User: What chemical problem does this site pose? The target is a Pseudonocardia protein of the polyketide cyclase / dehydrase and lipid transport family, and the binder is a 90-residue minibinder.

Target: MTARAAGTPAYMGDDFEDRILLTIGPDAAFTYLSDVQNLPGHFAALRDARLVASDRVEVTADVGGTRVEGEAWLHLDNAARRMTWGAPGPGDYRGELTVHDAGPGSEVVVRLHTEQAGGVDVQQGLRDSLQLIGERLGQA

Starting binder: SRPKKFLEYLKNIDIDEEDDDRSYVFPLIQALSGVISYLKKKGLGEDEEMLEIIEEFLKKMGELLKKNPKKAEELYNAFKDFIEEYKKEQ

In silico complex, binder last:
Amino acid sequence: MTARAAGTPAYMGDDFEDRILLTIGPDAAFTYLSDVQNLPGHFAALRDARLVASDRVEVTADVGGTRVEGEAWLHLDNAARRMTWGAPGPGDYRGELTVHDAGPGSEVVVRLHTEQAGGVDVQQGLRDSLQLIGERLGQA
Amino acid sequence: SRPKKFLEYLKNIDIDEEDDDRSYVFPLIQALSGVISYLKKKGLGEDEEMLEIIEEFLKKMGELLKKNPKKAEELYNAFKDFIEEYKKEQ
């Protein structure tokens, strides 16, 4: 964040956002989506996820026939129906999921930030994850 | 050709050097989920040449994520650049 020059905004990374409407209510949606054990159902590469501390998750994935492990931070705000996560290393990778009341159902909004430009790949993956959520919870 | 040159690059990546910085792993797993979804929707895996490249890429990514996640990031970026150039030539 120290590379900013006068008159030229510093590149702070890319932000991606997408959303989906669900037929179930916002409390039920957030309860399901914020349960760490349900994360592999939404992210095609994940095999397993578990809390290892109140604010840390260990994930495993199968990539090209190799099992790999990683850690992320996780924060839940149940009153706001908001979940945030990230891995504070190079690239400042983080995400946010919020569930809003949408009349008879709910709206899930996901935002991702990365300083490693992901372009089409990041946006497409976000769309696909939301569609998996819609398949599981009932897209409106 | 560019696809053949990239496949040779993939096959010759040195995976023996270890540098176990696990802070790189979760961001790359999440980025790979997006890449895999993109490739499926665009049908790139139906081209035999691209399928071979994708399979070799994922194999090397898995090996590097286990042994040298910082180098896995370098490979991810190289693959992203390759895909962007491949799309321009189609």

Advisor: The binder must cover a largely nonpolar surface of strands and loops, including V59, V63, V68, A72 and Y93, while accommodating the acidic D121 and D128 on a target helix. The structures are computed rather than measured, as is every verdict on whether an edit helps, hurts or preserves binding. Each step is compared with the baseline, the best design so far.

User: What does E73L do in the binder's helix 4?

Advisor: It is predicted to bind better and becomes the baseline. Glutamate hydrogen-bonds to the target's Q116 and lies against it, whereas leucine keeps only the packing. Shedding a charge that is costly to desolvate may outweigh the lost bond.

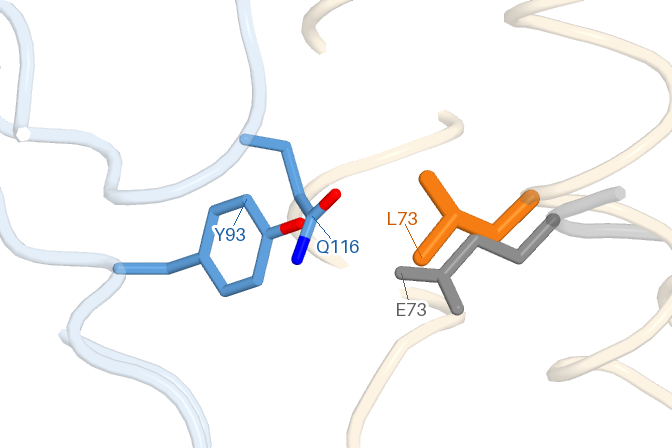
E73L beside target Y93 and Q116, with the old side chain gray, the new one orange and target residues blue. Dashes in these pictures mark polar contacts in a single prediction; only those that persist from model to model count as bonds in the text.

User: And M61V, in helix 3?

Advisor: The modelled interaction gets weaker, so methionine stays. Both residues only graze target V63. Binder S33 gains a backbone hydrogen bond to target A45, but F26, S37 and Y38 lose their respective target partners W85, D128 and V120. Valine, shorter and less suited to a helix, may unsettle the binder's packing.

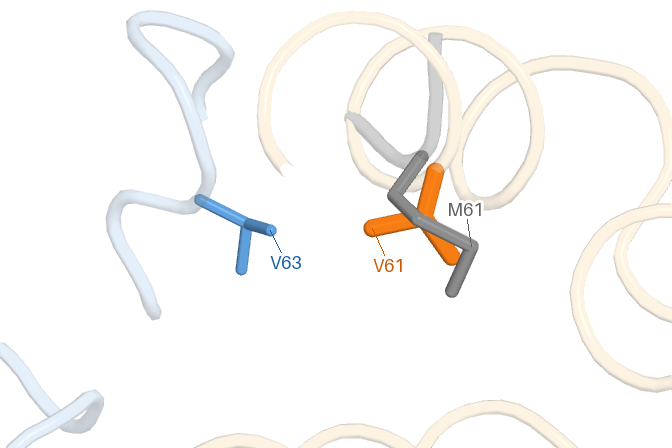
M61V near target V63.

User: What about A31L, in helix 2?

Advisor: This ranks better and is carried forward. Alanine makes no lasting contact, while leucine just reaches target Y93, T114 and V122, plausibly filling a partly nonpolar space. Binder Q30 gains a hydrogen bond to target W85, and K87 a salt bridge to D121. Binder F79 also replaces Y38 against target V120, so the benefit may be partly indirect.

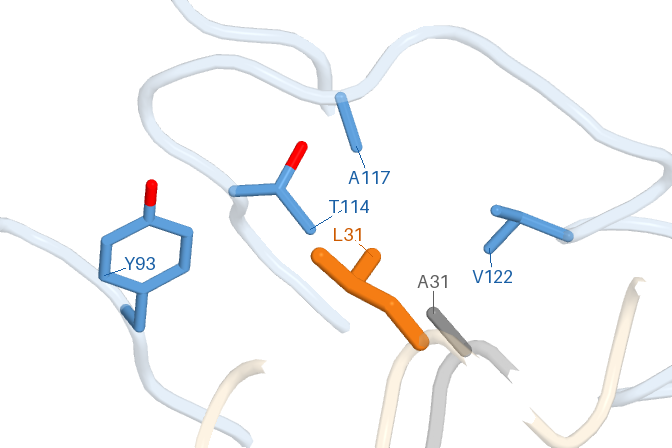
A31L among target Y93, T114, A117 and V122.

User: How does E63Q fare in helix 3?

Advisor: It is less likely to bind, by the model, and is dropped. Either side chain merely brushes target T66, so the local contact does not explain this. Among several shifts elsewhere, binder Y76 gains a hydrogen bond to target D121, while V35 and F79 leave target V120.

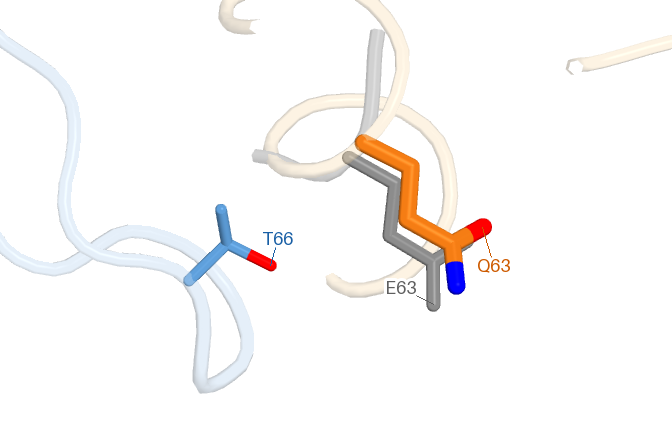
E63Q near target T66.

User: What happens with L58F, in the same helix?

Advisor: The design ranks worse, and leucine remains. The ring, like leucine, only skims target V63 and G64. Binder Y38 regains target V120, but F79 and I83 lose it, and Y24 leaves target Y93. The extra bulk adds no firm contact.

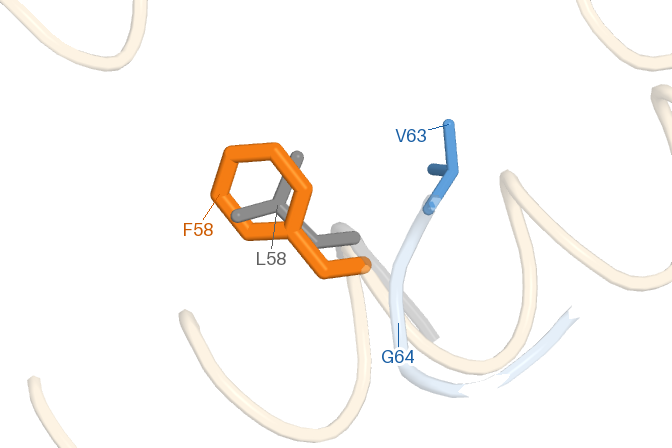
L58F beside target V63 and G64.

User: And L58I?

Advisor: It is predicted to bind far worse and is discarded. Isoleucine actually sits more firmly against target V63. Binder F26 and Q30 replace Y24 at target Y93, and K41 gains a salt bridge to target D128. These contacts do not account for the drop, though branching close to the backbone may strain the helix.

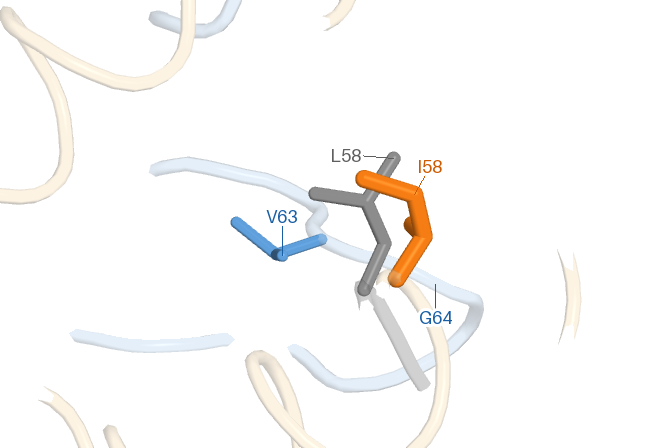
L58I beside target V63 and G64.

User: What does S23N do in the loop before helix 2?

Advisor: It weakens the modelled interaction, so serine is kept. Serine lightly touches the target loop from A87 to P90. Asparagine presses against P88 and G89 and hydrogen-bonds to the P88 backbone. However, binder Y24 loses target Y93 and I83 loses target V120, suggesting that the local grip costs fit elsewhere.

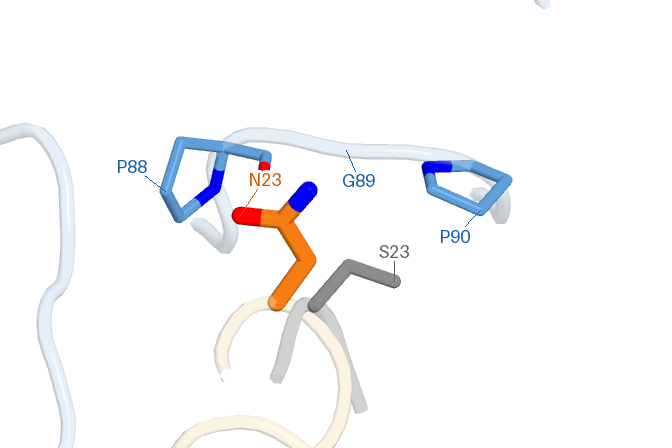
S23N at target P88, G89 and P90.

User: How about L32T and V35L in helix 2, together with K87E in helix 4?

Advisor: The combination is more likely to bind, by the model, and becomes the baseline. Threonine gives up leucine's contact with target V63, position 35 moves from target V120 to D121, and glutamate loses lysine's salt bridge to D121.

Binder S23 now meets target P88, and F26 and Q30 replace Y24 at target Y93, while the Q30 bond to W85 and the F79 contact with V120 disappear. Helix 2 may be seated better, but no single edit can take the credit.

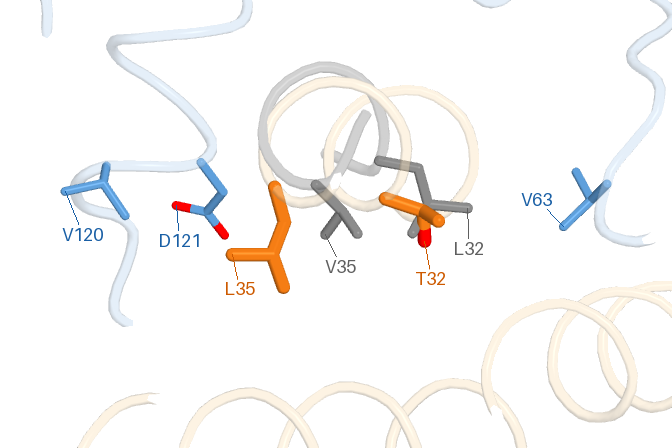
V35L and L32T with target V63, V120 and D121.

User: What about F26K, in helix 2?

Advisor: Predicted binding is worse, so phenylalanine stays. Its ring nestles among target V59, A72, W85 and Y93. Lysine keeps V59 and A72 but loses the aromatic partners, and binder S23 leaves target P88. A charged, flexible chain probably suits this nonpolar pocket poorly.

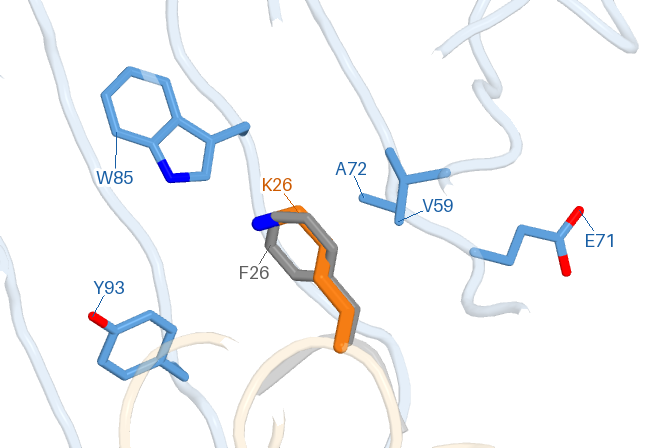
F26K among target V59, E71, A72, W85 and Y93.

User: And L31F?

Advisor: It ranks about the same, leaving the baseline unchanged. Leucine rests against target Y93, and phenylalanine adds T114, Q116 and V122. Meanwhile binder F26 loses target W85 and Q30 loses Y93, so gains and losses may cancel.

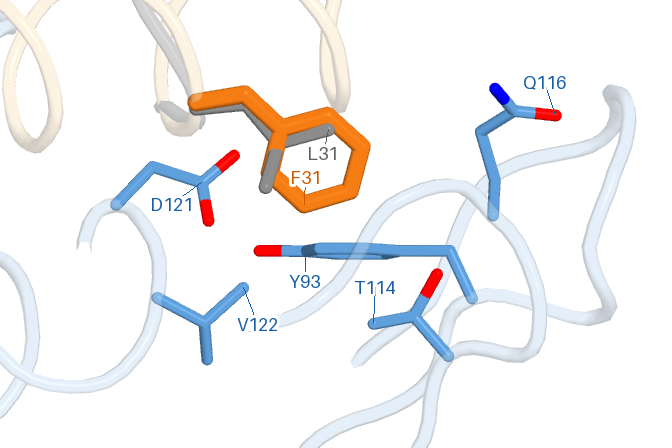
L31F among target Y93, T114, Q116, D121 and V122.

User: What does Y24F do in the same helix?

Advisor: The modelled interaction holds steady, and tyrosine is retained. Both rings lie against target P90, with phenylalanine also reaching G89. The hydroxyl appears dispensable.

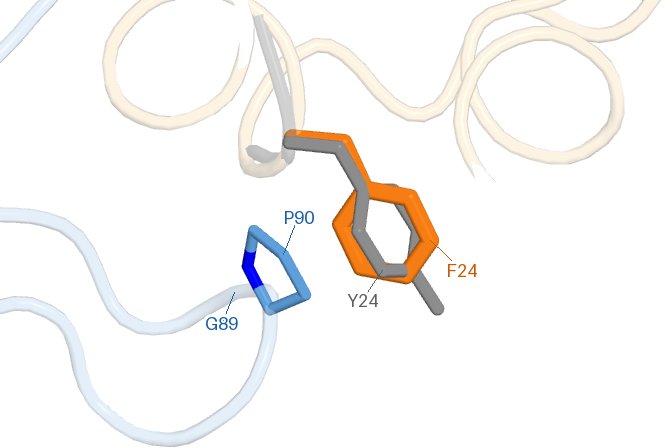
Y24F against target G89 and P90.

User: How does Y76E fare in helix 4?

Advisor: Predicted binding hardly changes, and the edit is not adopted. Tyrosine's hydrogen bond to target D121 gives way to a like charge nearby, which would normally be unfavorable. New contacts may compensate: binder Y24 meets target G89, while P27 and L73 meet target P90.

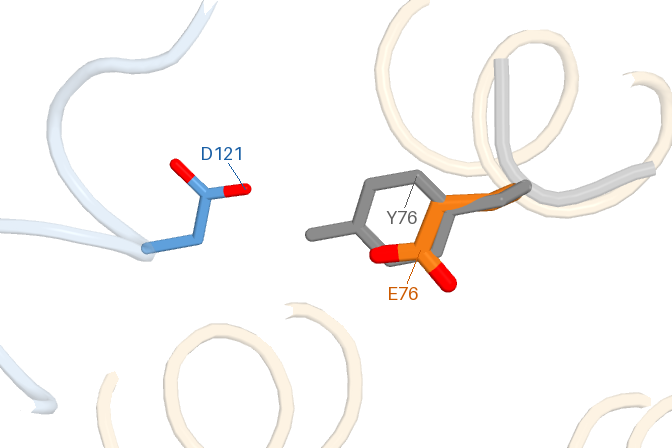
Y76E near target D121.

User: What about P27I, early in helix 2?

Advisor: It is about as likely to bind, by the model, so proline stays. Proline touches target A87 and Y93, isoleucine keeps only Y93, and binder L31 loses its own Y93 contact. Another nonpolar side chain seems an adequate substitute.

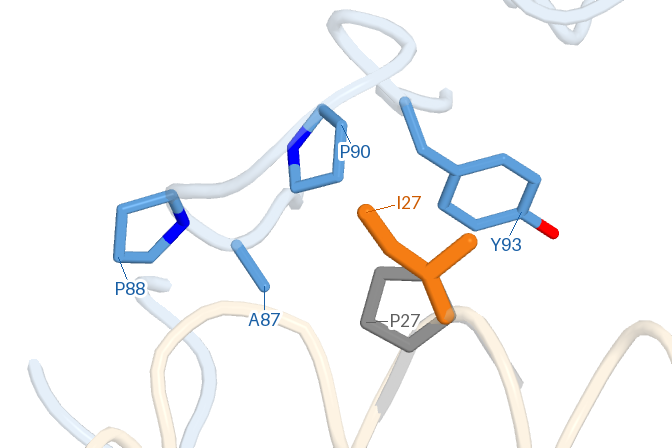
P27I with target A87, P88, P90 and Y93.

User: And S33V, L58H and L73Q together, across helices 2, 3 and 4?

Advisor: They rank level with the baseline and are not kept. Valine sits against target A45, as serine does. Histidine turns leucine's faint contacts with target V63 and G64 into firm ones and hydrogen-bonds to the G64 backbone. Glutamine hydrogen-bonds to target Q116, which leucine now only grazes. Binder M61 loses target V63. The added bonds bring no net gain, though opposing effects could be hidden.

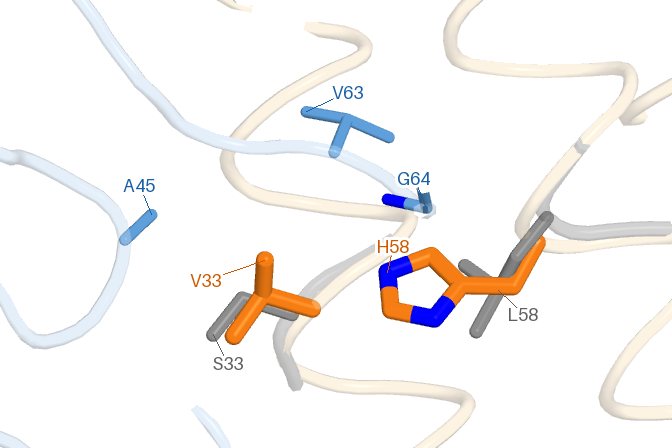
L58H and S33V with target A45, V63 and G64.

User: What does L58S do?

Advisor: It leaves the modelled interaction essentially unchanged, and the baseline stands. Serine, like leucine, only brushes target V63 and G64. This position evidently needs no large nonpolar group, despite its sensitivity to phenylalanine and isoleucine in an earlier baseline.

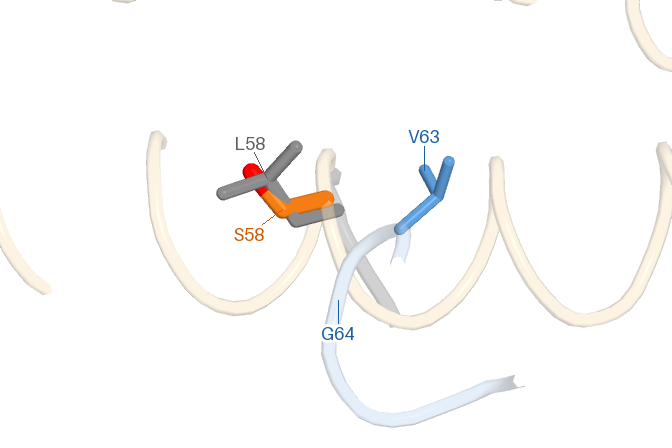
L58S beside target V63 and G64.

User: And Y38H, in helix 2?

Advisor: It is predicted to bind about equally well, so tyrosine remains. Both rings rest against target V120 and Q124, suggesting that the smaller one covers enough.

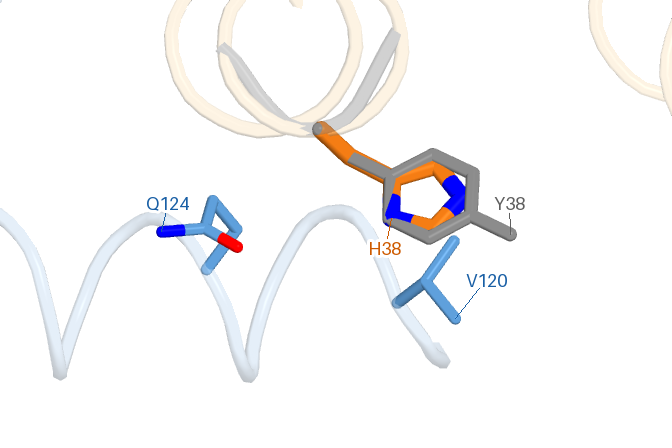
Y38H against target V120 and Q124.

User: Which design is best overall, and what does this target want?

Advisor: The best carries A31L, L32T, V35L, E73L and K87E. It ranks far better than the start, and its interface is predicted with confidence.

Final binder: SRPKKFLEYLKNIDIDEEDDDRSYVFPLIQLTSGLISYLKKKGLGEDEEMLEIIEEFLKKMGELLKKNPKKALELYNAFKDFIEEYEKEQ

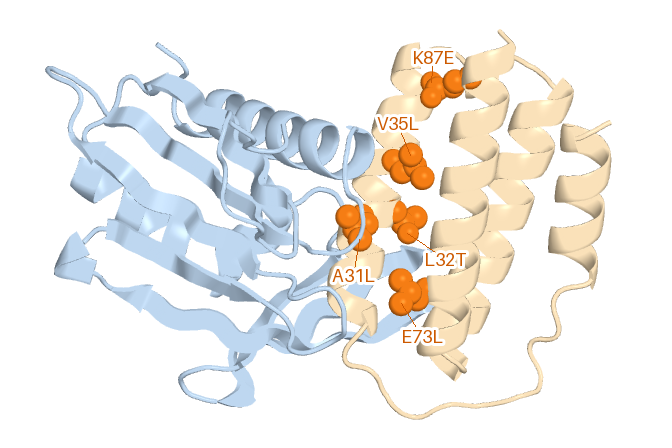
The whole final complex, with the target pale blue, the binder pale orange and side chains that differ from the start as orange spheres.

The predictions favor a largely nonpolar helix 2, with an aromatic F26 in the target's V59, A72, W85 and Y93 pocket, and leucine or phenylalanine at binder position 31 against Y93. Binder positions 24 and 38 accept alternative rings, and 27 accepts proline or isoleucine. In helix 4, leucine is preferred to glutamate at 73.

Binder I29, M61 and L65 cover the target's A61, V63 and V68 patch. Around this core, binder R22 hydrogen-bonds to the target's E69 backbone, S37 to D128 and Y76 to D121, while K80 forms a salt bridge with D121. Of these polar contacts, only Y76's is tested directly, and it seems replaceable.

The model disfavors lysine at binder position 26, asparagine at 23, valine at 61, glutamine at 63, and phenylalanine or especially isoleucine at 58. It favors preserving the nonpolar fit over simply adding hydrogen bonds at the edges.